# Tuning a nanobody against 6-carboxy-5,6,7,8-tetrahydropterin synthase

The target is 6-carboxy-5,6,7,8-tetrahydropterin synthase from Pseudonocardiaceae.

Target sequence: MYEISEHYTFVATHEILGLQSTHPCHGVHMHQWSVEVVLFAASLLPTDGPAETAALEPLRRYVTTELEARHLNDVLVGDPTPARLAGHLVRWCRSHLGGYVTETLHSVAVSAGRASRARCLAIRGRDGVR

Starting nanobody, numbered sequentially along the chain: DVQLVESGGGLVQAGGSLRLSCAASGFTIGDSIMYWGRQAPGKGREWVSGIKAGDDRGAYASSVKGRFTISRDNAKNTLYLQMNNLKPEDTALYYCAKVEINPTFNPNAEPEIYWGQGTQVTVSS

The two are predicted to dock like this:
């Protein structure tokens, strides 16, 4: 069994609605977001290059084109917490990536700078998001 | 040295328009993540709009969406904010920023941010 991980970073804004106007976290905040994708594979892809990284290339493009420099409230349903983004990315991977990734995906972890970190497990039946 | 100089602020009546400019030097604006922020008297900083390298689509705070448009002119190395249908609530010091991803993977990392000094926008009733 092999554990394969890929890492992405991007800058984006978010707002957690429902905070009082006097709360220190009220309003729109910008963070550097860190994403870790973990695959568990019984065997490696038979190529001369980093084929597992290539299988995740559509995710790297998605992060770059649709998350970076965006307001995450426009992308996600609900308040964009690290947990909500992690769940969104698990679902996105299942919907947009090939069978190798969807069969081997273990988890996605997300951090919002110093704010918090969450990990969504890719559990059977597509309901691994908290 | 990174330098950002905002201009185009002033006094305007409600419903009016202004175009802000941010002249950049020391880096290429078209290769960067750039944003506009504002700070009203007695309030914290508020993100207004952002634009990323290689992509002319803008992102906007809900309070300005549909009224403000971010753009850039790479030949002049200048960022713009077109502000239409201005309201008294838009009164603030407006500043641009260059945002740089910290290159080391570190889940606690924060970006490096280079700020301009700002240009004042005052919207009267």
């Amino acid at each position: 069994m092999y554990e394969i991980s890929e890492h992405y970073t991007f800058v984006a804004t978010h707002e957690i609605l429902g905070l009082q106007s006097t709360h220190p976290c009220h309003g729109v905040h910008m963070h550097q977001w860190s994403v870790e994708v973990v695959l568990f594979a019984a065997s490696l892809l038979p190529t001369d290059g980093p084929a597992e990284t290539a299988a995740l290339e559509p995710l790297r493009r998605y992060v770059t084109t649709e998350l970076e420099a965006r307001h995450l409230n426009d992308v996600l349903v609900g308040d964009p917490t690290p947990a909500r983004l992690a769940g969104h990315l698990v679902r996105w991977c299942r919907s947009h990536l090939g069978g190798y990734v969807t069969e081997t995906l273990h988890s996605v972890a997300v951090s919002a700078g110093r704010a918090s970190r969450a990990r969504c497990l890719a559990i059977r039946g597509r309901d691994g998001v908290r | 040295d990174v330098q950002l100089v905002e201009s185009g602020g002033g006094l305007v009546q409600a419903g009016g328009s202004l175009r802000l400019s941010c002249a950049a030097s020391g880096f290429t604006i078209g290769d960067s993540i750039m944003y506009w922020g504002r700070q009203a008297p007695g309030k914290g900083r508020e993100w207004v709009s952002g634009i990323k390298a290689g992509d002319d689509r803008g992102a906007y705070a809900s309070s300005v969406k549909g009224r403000f448009t971010i753009s850039r002119d790479n030949a002049k190395n200048t960022l713009y904010l077109q502000m239409n249908n201005l309201k008294p609530e838009d009164t603030a010091l407006y500043y641009c920023a260059k945002v740089e991803i910290n290159p080391t993977f570190n889940p606690n990392a924060e970006p490096e941010i280079y700020w301009g000094q700002g240009t004042q926008v005052t919207v009267s009733s």

All structures and binding effects here are computed, not measured.

## Trial 1

Is this binder improved by I51->V/G58->E/P107->V? It appears not; predicted binding worsens. In CDR2, positions 51 and 58 lose glancing contacts with target A69 and R70, while CDR3's V107 sits as loosely as the proline. Elsewhere, binder I101 leaves target V11 but new polar contacts form, so the cause is unclear.

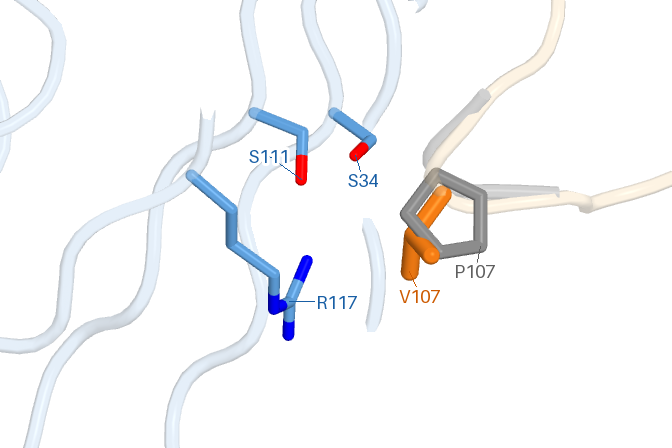
P107->V near target S34, S111 and R117, with the old side chain gray, the new one orange and target residues blue. Only one of the repeated predictions is pictured each time, with dashes for its possible hydrogen bonds; the text goes by what most predictions agree on, which may be fewer bonds.

## Trial 2

Does I101->M/N108->D/A109->G favor or disfavor binding? It favors predicted binding, and becomes the best design so far. In CDR3, D108 turns simple packing against target R114 into a salt bridge. M101 trades target V11 for T9, keeping F10 and Q32, and G109 stays peripheral. The charge pair plausibly helps, but no change is tested alone.

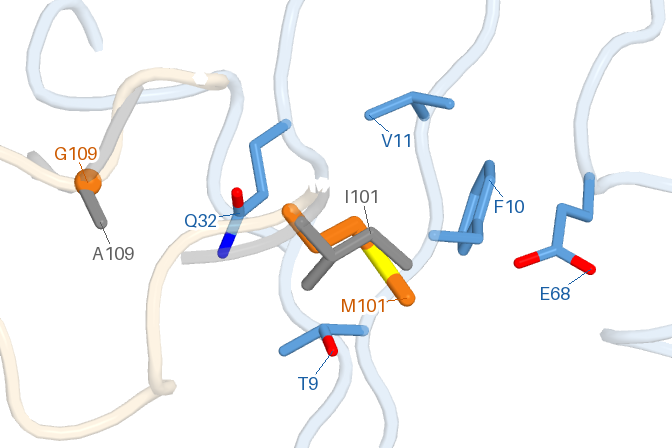
I101->M/A109->G with target T9, F10, V11 and Q32.

## Trial 3

Does R57->W/T104->L/E110->S strengthen binding? No, predicted binding gets far weaker, and the nanobody cannot be placed reliably. CDR2's R57 normally forms a salt bridge with target E66 and hydrogen-bonds to the backbone of target T65. Tryptophan lacks its charge, a likely problem; binder positions 104 and 110 have little contact to lose.

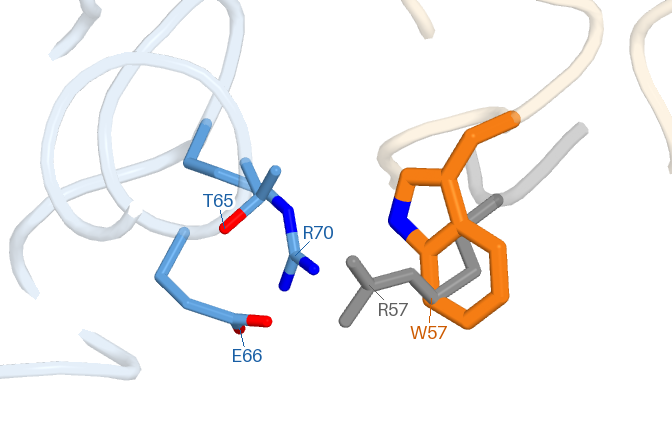
R57->W with target T65, E66 and R70.

## Trial 4

Would you keep the A53->E/T104->S/N106->D variant or drop it? Drop it; predicted binding suffers. None of the replaced residues holds a steady contact, but CDR2's new E53 brings negative charge close to target E68. With the other two still off the interface, repulsion is a reasonable explanation.

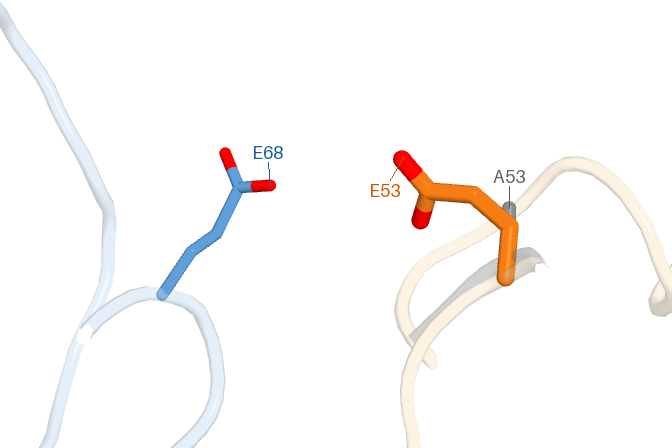
A53->E beside target E68.

## Trial 5

Does R57->S/A59->M/D108->Y leave binding unchanged? No, predicted binding falls sharply, leaving no dependable complex. Serine and tyrosine cannot supply the salt bridges to target E66 and R114. Methionine may also be too large where CDR2's A59 rests against target R70.

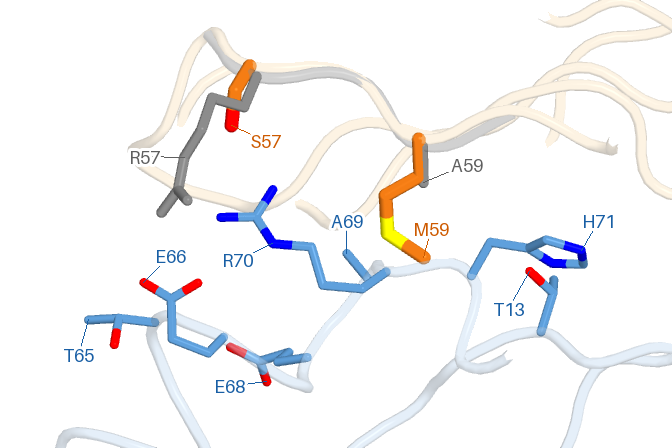
R57->S/A59->M overlaid on the earlier pose, with target T65, E66 and R70.

## Trial 6

Would K52->W/D55->Y/P103->L hurt how this binder sticks? Yes, it is predicted to hurt badly, and the binding mode becomes uncertain. CDR2's K52 and D55 normally pair with target E68 and R70, while binder P103 has no lasting contact. Bulky, neutral rings probably undo that charge matching.

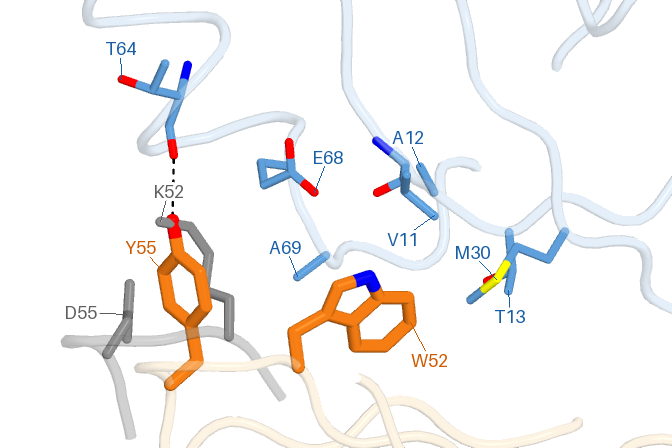
K52->W/D55->Y with target T64, E68 and A69.

## Trial 7

Is the binder improved by R57->H/T104->H/D108->V? It appears not; predicted binding worsens greatly. H57 still lies against target R70 but loses the bonds to T65 and E66. V108 meets target S34 instead of pairing with R114, and H104 stays uninvolved. Packing seems a poor substitute for these polar links.

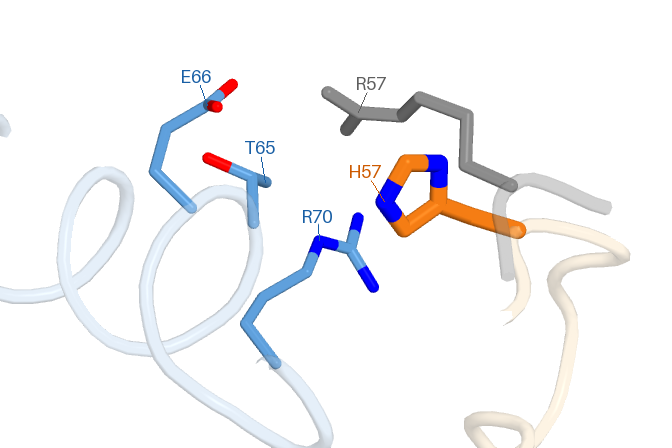
R57->H with target T65, E66 and R70.

## Trial 8

Does Y35->H/G50->K/R57->Y favor or disfavor binding? It strongly disfavors predicted binding, and no convincing complex emerges. Binder R57 is lost again, and histidine offers less surface where CDR1's Y35 meets target T13 and M30. Lysine may also crowd the spot where binder G50 skims target A69.

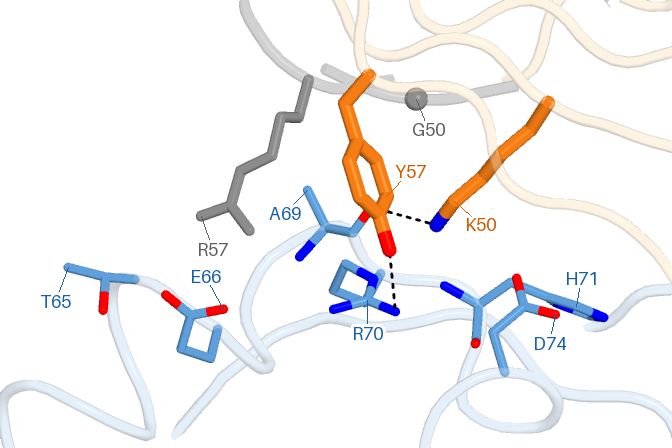
G50->K/R57->Y with target E66, A69 and R70.

## Trial 9

Does Y35->F/A59->Y/D108->R strengthen binding? No, modelled binding gets much weaker. With no trustworthy structure, the old contacts offer only clues: arginine may repel target R114, and tyrosine may overfill the space beside target R70. Binder position 35 loses just a hydroxyl.

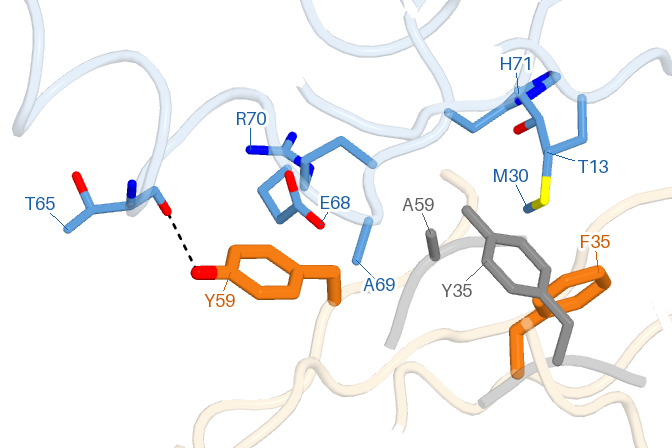
Y35->F/A59->Y with target T13, M30 and R70.

## Trial 10

Would you keep or drop Y35->F/N102->R/G109->R? Drop it; predicted binding suffers heavily. F35 keeps target M30 but loses T13, and framework W47 shifts from target H29 and M30 toward H71. R102 preserves its backbone hydrogen bond to target Q32, while R109 finds no partner. Disturbed packing may contribute, as may the added positive charge.

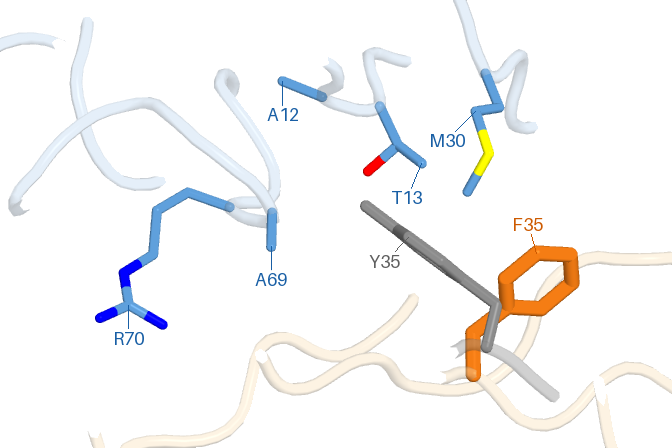
Y35->F with target A12, T13 and M30.

## Trial 11

Does A59->V/N102->P/E110->D leave binding unchanged? No, computed binding drops steeply, with no clear placement on the target. Proline restricts the backbone and lacks an amide hydrogen, so it could disrupt binder N102's bond to target Q32. Valine adds bulk beside target R70, while the shortened binder residue 110 has only faint contacts at stake.

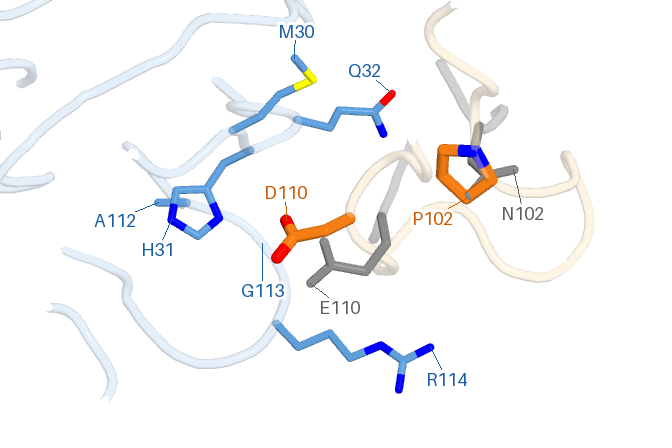
N102->P/E110->D with target H31, Q32 and R114.

## Trial 12

Would I29->F/M101->I/F105->W hurt binding? No, it is predicted to help, and this becomes the best design so far. CDR3's W105 lies against target H7 and T9, where F105 has no steady contact in the preceding best design. I101 regains target V11, and CDR1's F29 stays off the interface. Fuller coverage of this target strand probably explains the gain, though the contributions cannot be separated.

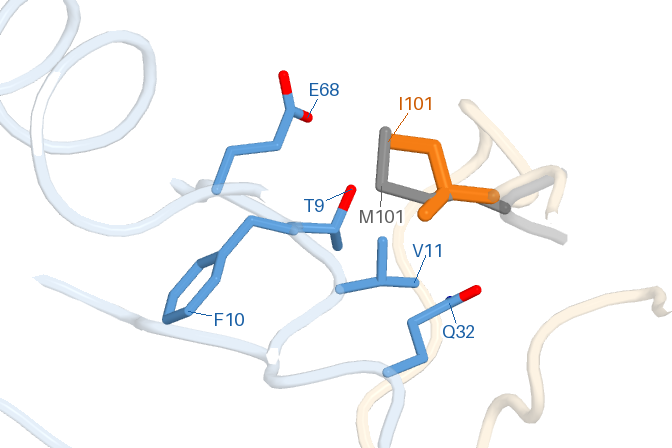
M101->I with target T9, F10, V11 and Q32.

## Trial 13

Is the binder improved by G50->F/D108->W/P111->T? It appears not; predicted binding is far worse and the complex is poorly defined. Threonine may loosen the fit of CDR3's P111 against target V11 and Q32. Large rings may not fit where binder G50 grazes target A69, or where D108 now only brushes target G113 and R114.

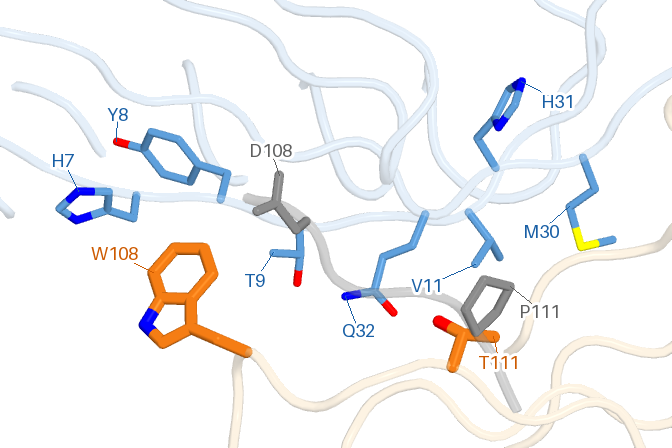
D108->W/P111->T overlaid on the earlier pose, with target H7, T9, V11 and Q32.

## Trial 14

Does G50->Y/R57->K/P111->S favor or disfavor binding? It strongly disfavors predicted binding, with no reliable bound arrangement. Lysine keeps the charge but may not reproduce arginine's bonding to target T65 and E66. Binder G50 and P111 change again too, so lysine cannot be blamed alone.

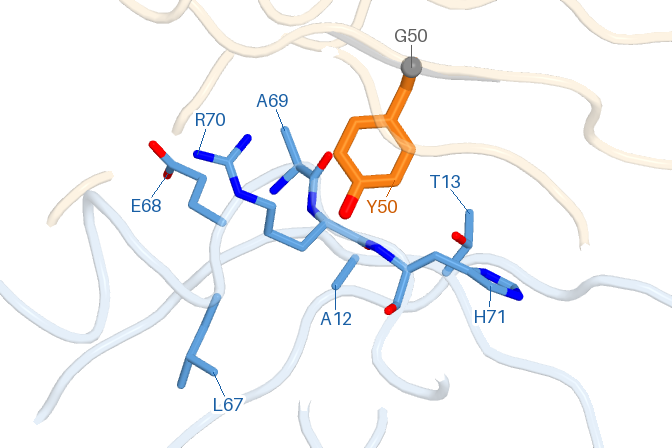
G50->Y overlaid on the earlier pose, with target T13, A69 and R70.

## Trial 15

Does D55->I/V99->A/P107->R strengthen binding? No, predicted binding gets far weaker, and the nanobody's position is unresolved. Isoleucine cannot form the salt bridge to target R70, and alanine shrinks CDR3's hydrophobic surface facing target V11 and M30. Arginine might also repel target R117.

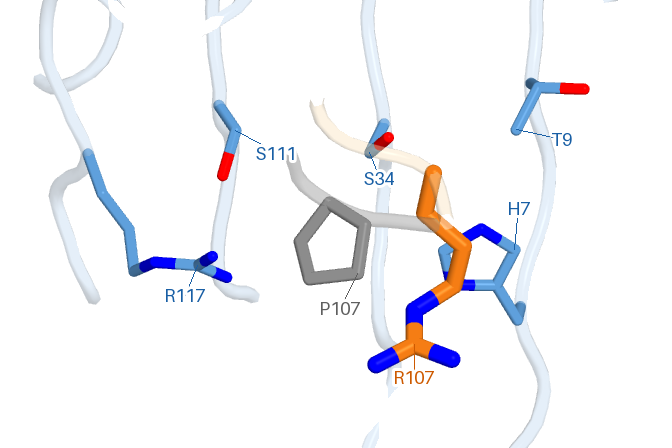
P107->R with target S34, S111 and R117.

## The overall best design

The design from trial 12 is predicted to bind far better than the start, with a confidently modelled interface. It carries I29->F/F105->W/N108->D/A109->G, with position 101 back to isoleucine.

Final sequence: DVQLVESGGGLVQAGGSLRLSCAASGFTFGDSIMYWGRQAPGKGREWVSGIKAGDDRGAYASSVKGRFTISRDNAKNTLYLQMNNLKPEDTALYYCAKVEINPTWNPDGEPEIYWGQGTQVTVSS

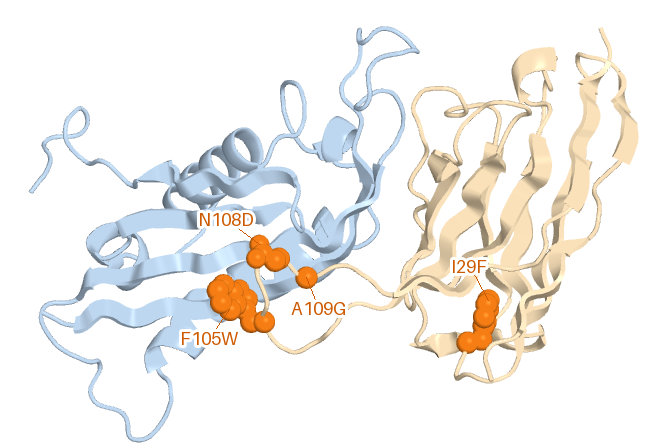
The final complex, with the target pale blue, the binder pale orange and side chains that differ from the start as orange spheres.

## What this target wants

The predictions favor matched charges in CDR2: K52 for target E68, D55 for target R70 and R57 for target E66. Framework K65 likewise pairs with target D74. Every variant replacing binder R57 fares far worse, though always alongside other changes.

Along the target's strands, they favor hydrophobic and aromatic side chains. Binder Y35 and W47 cover target T13 and M30; binder V99, I101 and P111 gather around target V11; and binder W105 meets target H7 and T9. Binder position 102 supplies a backbone bond to target Q32. Aspartate suits binder position 108, although its salt bridge does not persist in the final design.

The predictions argue against bulk at binder positions 50 and 59, an acid at 53, proline at 102 and removing CDR2's charges. Each is an inference from changes made in groups.